# Reading a nanobody interface with ribosomal silencing factor RsfS

The target, bacterial RsfS: MNSSKLSKFIAKSMDGKKAENIIIINLKKIKNSVTDYFVLATGNSNIHIESIANGIEYDVFKKFNEKPWNKEGVNNSEWVLIDFINVVAHIFNPDTRETYNLEKLWGDGDLINNNNEKK

The starting nanobody: EVQLVESGGGLVQPGGSLTLSCAASGSPISDYYMAWYRQAPGKKRELVAGIMDEENITYMDSVKGRFTISRDNAKNSVYLQMNSLRAEDTAVYYCAAFPRRRVPRLLAYWGQGTLVTVSS

Modelled complex:
């Protein structure tokens, strides 16, 4: 699977579920990184975060016949992580997104902004 | 899996210096991107600095030039050298680990925190 293609597809799936602040972080410049891309998004509620996460799983399976290697955080819905090996999706509530600030922590490199307004 | 214990906090005067340590056990820190966060009273926890290796170091603007993060893989420890301390640096400082290799849990691991008070 091309990781760049998967990252963009996941971002599109998130957008289809009305996720906010969708960002792709390219990690390929980082030696021995756990994955090629992070795709970050914000959901407004526990139910919204679940909807985004389930949407990603459904859409990726339908398009690519791929299931996540692992999922984390589904039981508290403050930070849900969906691991597709070459791409890791992160869905946060707003406060948790601000606290962790993964964009800054990982993002001195290549941020790819997937803004809804670019359509 | 990985366990993190912070130390080195204390009371220090403005303009002073302090070194924080984060000792890790259960897993080698070479498998993690390590970071320091802080939480001032009544505020949200915020990123301070992060280190994956000597070539991948991040500082927030508020601490850049004053704080230095480092790691010692042999001692399985991460350090935060804090210089030119200001009252606004008063906070509980937390060590965090973000996996950089395939481990069973990819969500962040946290220490218990160490208090830094900058006061006259």
């Amino acid at each position: 699977m091309n990781s760049s293609k998967l990252s963009k597809f996941i971002a599109k799936s998130m957008d289809g579920k009305k996720a906010e602040n969708i960002i792709i972080i390219n990690l390929k410049k980082i030696k021995n990184s756990v994955t090629d891309y992070f795709v970050l998004a914000t959901g407004n509620s526990n139910i919204h975060i679940e909807s985004i996460a389930n949407g990603i799983e459904y859409d990726v399976f339908k398009k690519f016949n791929e299931k996540p290697w692992n999922k984390e955080g589904v039981n508290n819905s403050e930070w849900v992580l969906i691991d597709f090996i070459n791409v890791v999706a992160h869905i946060f509530n707003p406060d948790t997104r601000e606290t962790y600030n993964l964009e800054k922590l990982w993002g001195d490199g290549d941020l790819i902004n997937n803004n809804n307004e670019k359509k | 899996e990985v366990q993190l214990v912070e130390s080195g906090g204390g009371l220090v005067q403005p303009g002073g210096s302090l070194t924080l340590s984060c000792a890790a056990s259960g897993s080698p820190i070479s498998d993690y991107y390590m970071a320091w966060y802080r939480q001032a009273p009544g505020k949200k926890r915020e990123l301070v600095a992060g280190i994956m290796d000597e070539e991948n170091i991040t500082y927030m603007d508020s601490v850049k030039g004053r704080f230095t993060i480092s790691r010692d893989n042999a001692k399985n420890s991460v350090y935060l050298q804090m210089n030119s301390l200001r009252a606004e640096d008063t906070a509980v400082y937390y060590c965090a680990a973000f996996p950089r290799r395939r481990v069973p849990r990819l969500l962040a691991y946290w220490g218990q925190g160490t208090l830094v008070t900058v006061s006259s």

The site on RsfS combines helical residues, including Tyr100, Leu105 and Trp106, with strands carrying Glu72, Trp79 and Leu81. The binder's framework, CDR1 and CDR2 mainly meet the helices, while CDR3 reaches across the strands. Numbering is sequential along each chain and follows no antibody scheme.

None of these binders has been made or assayed, so every structure and binding effect is a prediction. Each trial makes one replacement in the parent, the best binder so far.

## 1. V103M

What happens when methionine replaces Val103 in CDR3?

Result: Predicted affinity is about the same, and the parent stays. Either side chain only grazes target Trp69.

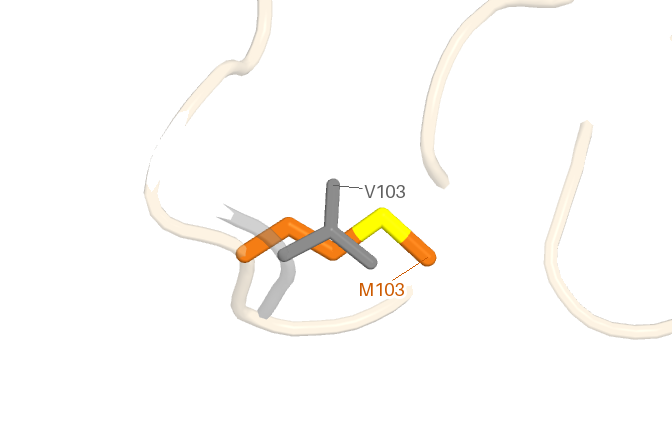
V103M, with the old side chain gray and the new orange; target residues, blue in other close-ups, are too distant to appear. Dashes in these pictures mark polar contacts in a single prediction; the discussion ignores those that don't recur across predictions.

## 2. Y33A

How does the binder fare with CDR1's Tyr33 cut back to alanine?

Result: A predicted gain, and Y33A is carried forward. Tyrosine packs against target Leu105 and Trp106 and hydrogen-bonds to the Leu105 backbone. Alanine keeps only the Trp106 contact, suggesting that the ring's bulk costs more than its contacts return.

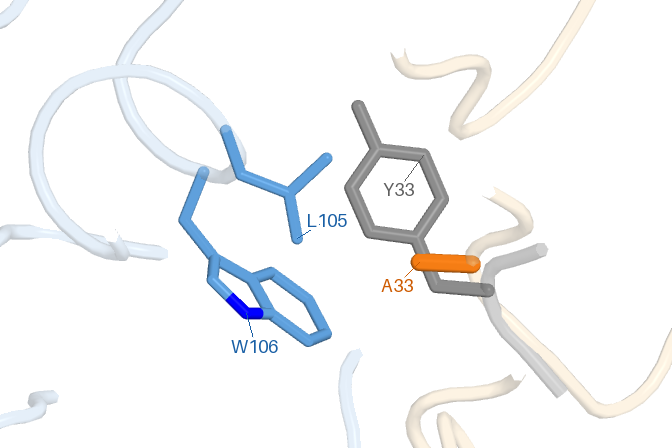
Y33A beside target Leu105 and Trp106.

## 3. F98M

What if CDR3's aromatic Phe98 becomes methionine?

Result: Predicted affinity is much lower. Phenylalanine touches target Tyr100, Leu102 and Leu105, whereas methionine reaches only Leu105. CDR3 also loses backbone hydrogen bonds to target Glu72, so the ring may help position the loop.

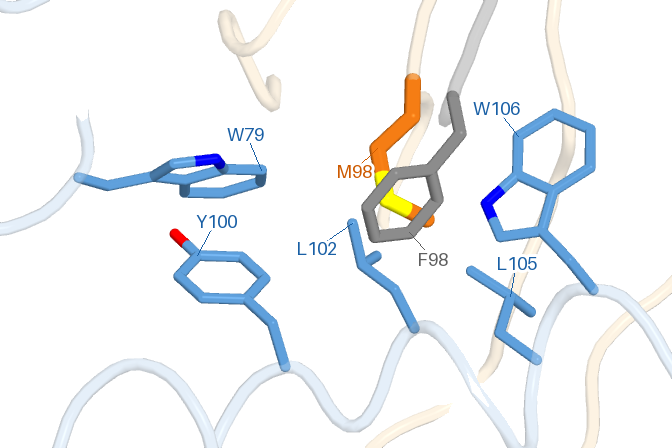
F98M among target Trp79, Tyr100, Leu102, Leu105 and Trp106.

## 4. L106G

What follows from replacing CDR3's Leu106 with glycine?

Result: Predicted affinity is higher, and L106G joins the parent. Packing against target Leu81 and Asp83 disappears, along with some contacts elsewhere, but the backbone bond to target Glu72 survives. Binder Arg105 gains a hydrogen bond to target Asn70, perhaps because flexible glycine lets the loop resettle.

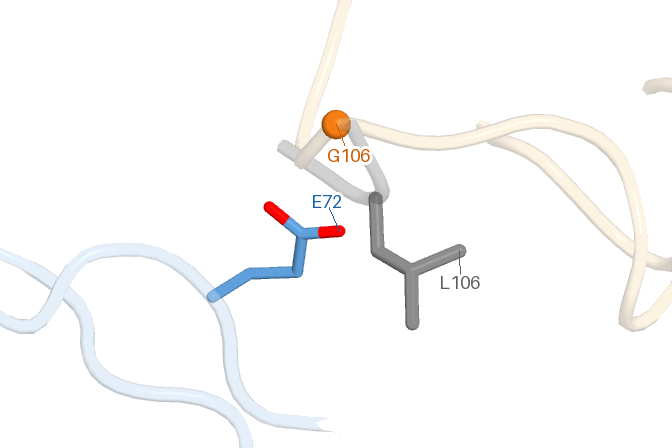
L106G near target Glu72, with the old binder overlaid on the new pose.

## 5. R105D

What does reversing the charge of CDR3's Arg105 with aspartate do?

Result: A large predicted loss. The hydrogen bond to target Asn70 goes, as does binder Gly106's backbone bond to target Glu72. Aspartate lies near that glutamate, making charge repulsion plausible.

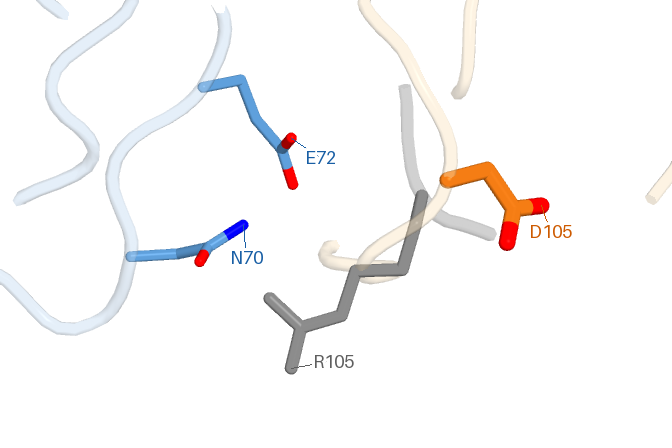
R105D beside target Asn70 and Glu72.

## 6. M52I

How does isoleucine compare with Met52 in CDR2?

Result: It brings a predicted gain and is kept. Methionine contacts target Leu105 and Trp106, isoleucine only Trp106, while binder Asn56 now meets target Ile30. A compact, less flexible hydrophobe may fit more comfortably.

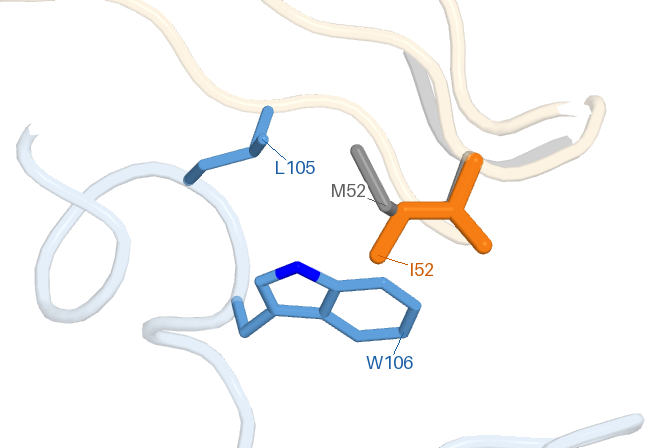
M52I with target Leu105 and Trp106.

## 7. P28S

What if CDR1's Pro28 becomes serine?

Result: Predicted affinity is essentially unchanged, so the parent stands. Neither residue makes lasting contact with RsfS.

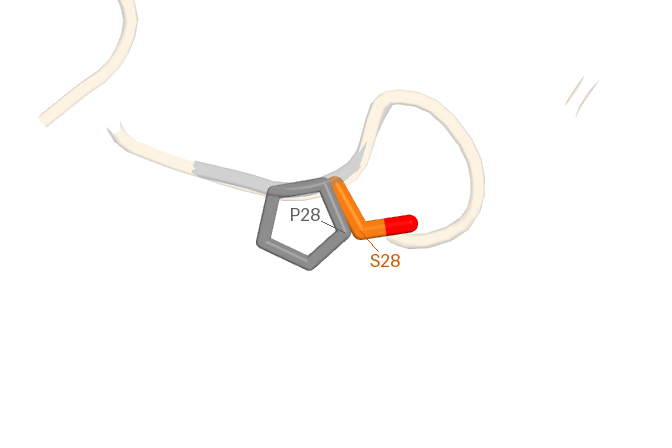
P28S, with no target residue close enough to draw.

## 8. R105M

How does uncharged methionine fare in place of binder Arg105?

Result: Predicted affinity is lower. In this parent, arginine only brushes target Asn70 and Glu72. Methionine adds a backbone bond to Asn70 and packs against target Leu81, Asp83 and Val88. However, binder Gly106 loses its bond to Glu72, which may outweigh the additions.

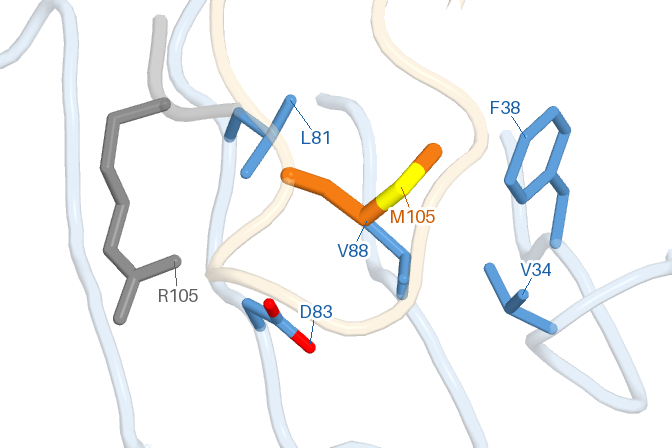
R105M near target Leu81, Asp83 and Val88, with the old binder overlaid on the new pose.

## 9. L107I

What happens when CDR3's Leu107 becomes its isomer, isoleucine?

Result: The predicted loss is large. Both residues lie against target Glu72, Trp79 and Leu81, and isoleucine adds Gly73. The contacts alone do not explain the drop.

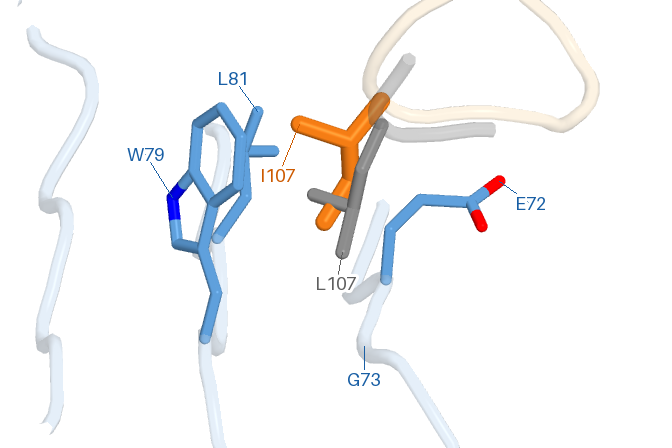
L107I against target Glu72, Gly73, Trp79 and Leu81.

## 10. L107V

And what about valine in place of binder Leu107?

Result: Predicted affinity is again much lower. Valine retains leucine's partners and adds target Val74, but binder Arg102 loses its hydrogen bond to target Ile85, and binder Ala108 leaves target Tyr100. Both valine and isoleucine branch next to the backbone, a shape this position may not accommodate.

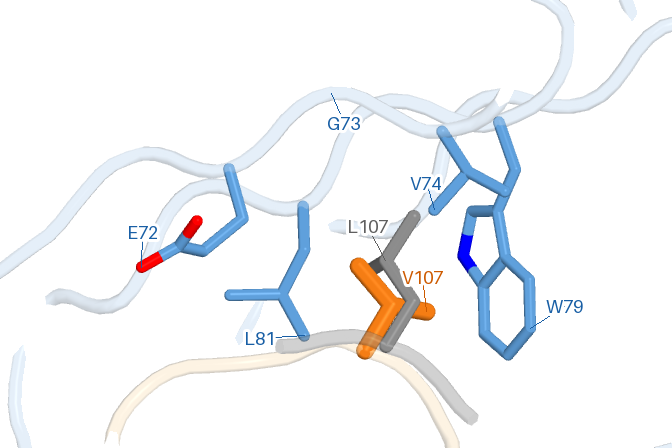
L107V against target Glu72, Val74, Trp79 and Leu81.

## 11. R105W

What does tryptophan do in place of binder Arg105?

Result: A predicted loss. The indole merely skims target Glu72, and binder Gly106's bond to that residue disappears. Every replacement tried for Arg105 breaks this bond, suggesting that arginine supports the loop's conformation.

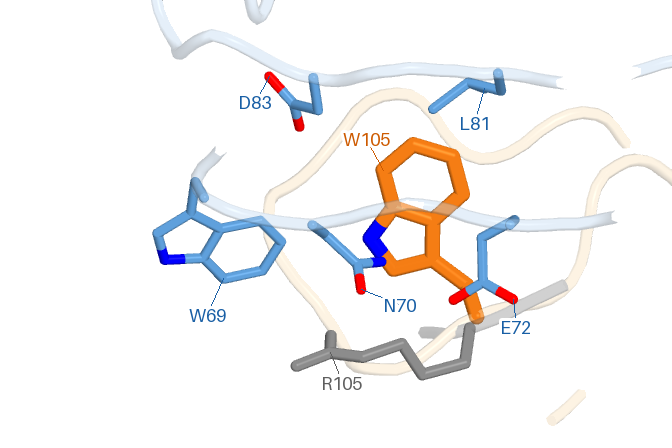
R105W near target Trp69, Asn70, Glu72, Leu81 and Asp83.

## 12. I52T

What if CDR2's Ile52 becomes threonine?

Result: Predicted affinity is far lower. Threonine keeps target Trp106 and adds Leu105, while target Lys104 trades packing with binder Met60 for a salt bridge with binder Asp61. A hydroxyl may be poorly suited to this hydrophobic patch.

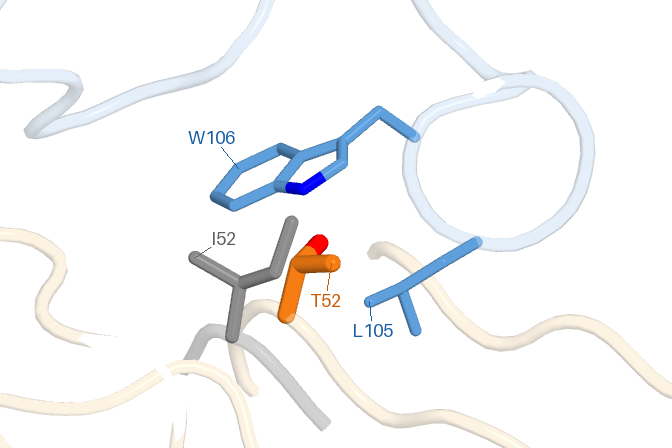
I52T beside target Leu105 and Trp106.

## 13. Y59F

What comes of removing the hydroxyl from CDR2's Tyr59?

Result: No clear predicted change, and the parent is retained. Tyrosine scarcely meets target Lys104, whereas phenylalanine makes a backbone hydrogen bond to it. The lysine also gains a salt bridge with binder Asp61 but loses packing with binder Thr58, and the shifts apparently balance.

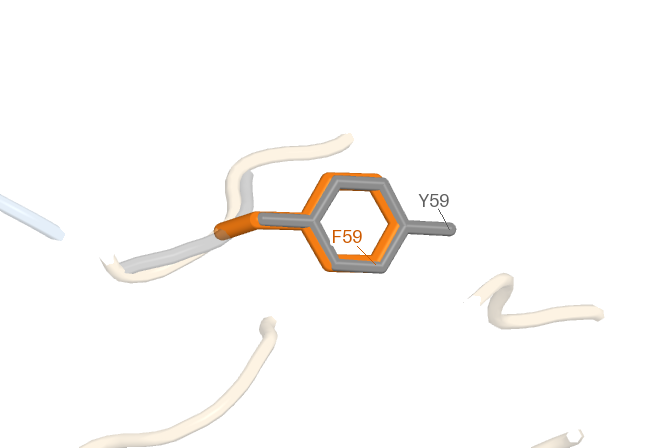
Y59F, with no target residue within drawing distance.

## 14. F98L

How does leucine compare with binder Phe98?

Result: Predicted affinity is lower. Leucine holds target Trp79 and Tyr100 but loses Leu105, and binder Arg102 releases target Ile85. Together with F98M, this suggests that a broad ring best spans the patch.

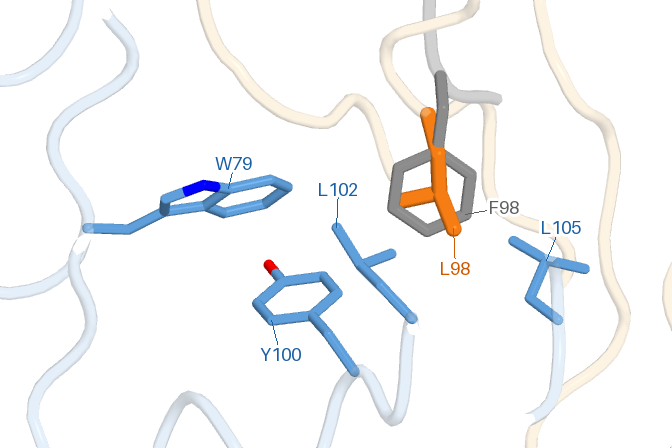
F98L among target Trp79, Tyr100, Leu102 and Leu105.

## 15. R100S

What happens when CDR3's Arg100 becomes serine?

Result: A predicted loss follows. Arginine lightly touches target Asn32, Val34 and Trp106, serine only Trp106. Such faint contacts leave the cause unclear.

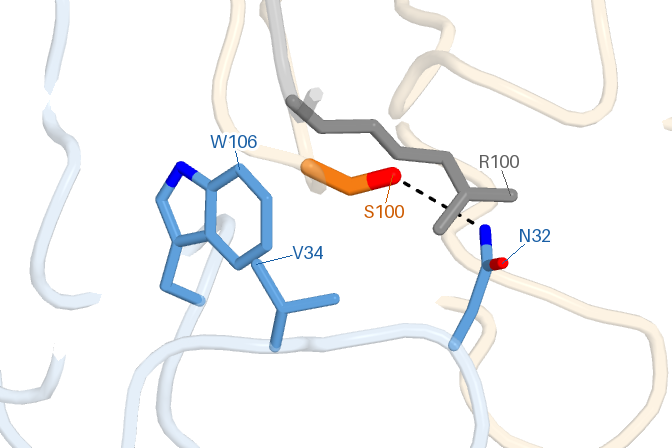
R100S near target Asn32, Val34 and Trp106.

## 16. G50I

What if isoleucine replaces CDR2's Gly50?

Result: A large predicted loss, and the binder cannot be reliably placed on RsfS. Glycine just reaches target Leu105, so there may be no room for a bulky side chain.

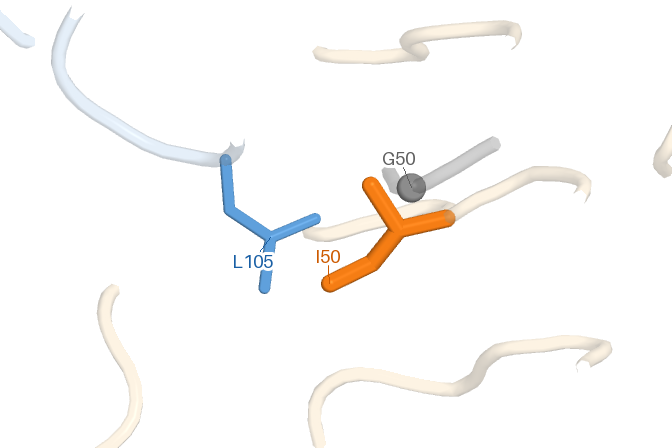
G50I beside target Leu105.

## 17. A108M

What does lengthening CDR3's Ala108 to methionine do?

Result: Predicted affinity is much lower. Either residue contacts target Tyr100, but with methionine that tyrosine loses its packing with binder Phe98 and its hydrogen bond with binder Trp110. The longer chain probably crowds its neighbors.

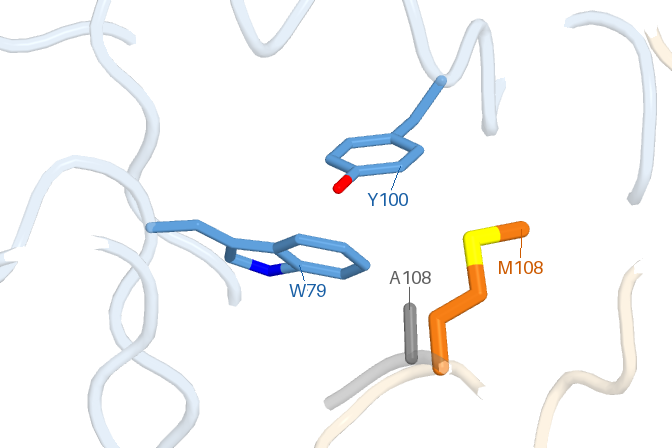
A108M with target Trp79 and Tyr100.

## 18. A33M

How does methionine fare in place of CDR1's Ala33?

Result: It gives a large predicted loss. Like the original tyrosine, methionine touches target Leu105 as well as Trp106. Both rank below alanine, pointing to limited space.

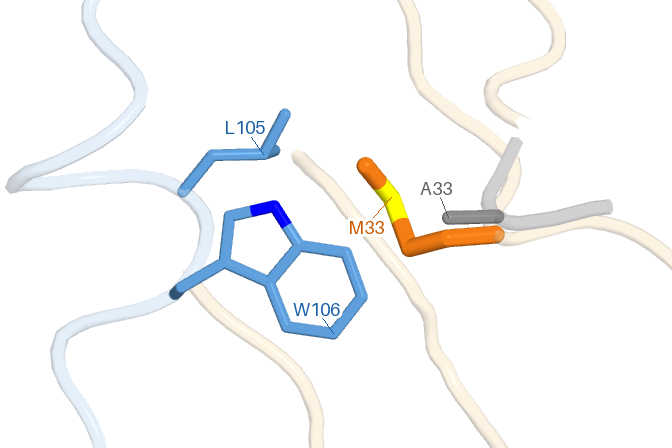
A33M beside target Leu105 and Trp106.

## What RsfS wants from a binder

The best design carries Y33A, M52I and L106G, and its predicted affinity is far higher than the starting nanobody's.

Its sequence: EVQLVESGGGLVQPGGSLTLSCAASGSPISDYAMAWYRQAPGKKRELVAGIIDEENITYMDSVKGRFTISRDNAKNSVYLQMNSLRAEDTAVYYCAAFPRRRVPRGLAYWGQGTLVTVSS

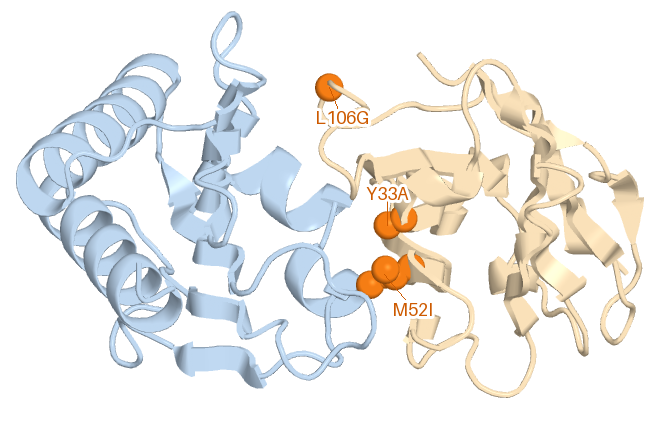
The final complex, with RsfS pale blue, the binder pale orange and the changed side chains as orange spheres.

Near target Leu105 and Trp106, the predictions favor compact, nonpolar binder residues: Ala33, Gly50 and Ile52. In CDR3 they favor aromatic Phe98 spanning target Trp79, Tyr100 and Leu105, with small Ala108 nearby. Along the strands they favor binder Arg105, flexible Gly106 bonded through its backbone to target Glu72, and binder Leu107 against target Trp79 and Leu81. Binder Arg100 is also preferred to serine.

The framework contributes too, although no trial varies it. Binder Tyr37 and Trp110 hold target Tyr100, and binder Lys44 pairs with target Asp95 and Glu98.

The predictions disfavor bulk at binder positions 33, 50 and 108, polar threonine at 52, loss of the ring at 98, negative charge at 105 and branching next to the backbone at 107. At this site, added contacts are a poor guide to predicted affinity, and a side chain's fit with its neighbors appears to matter more.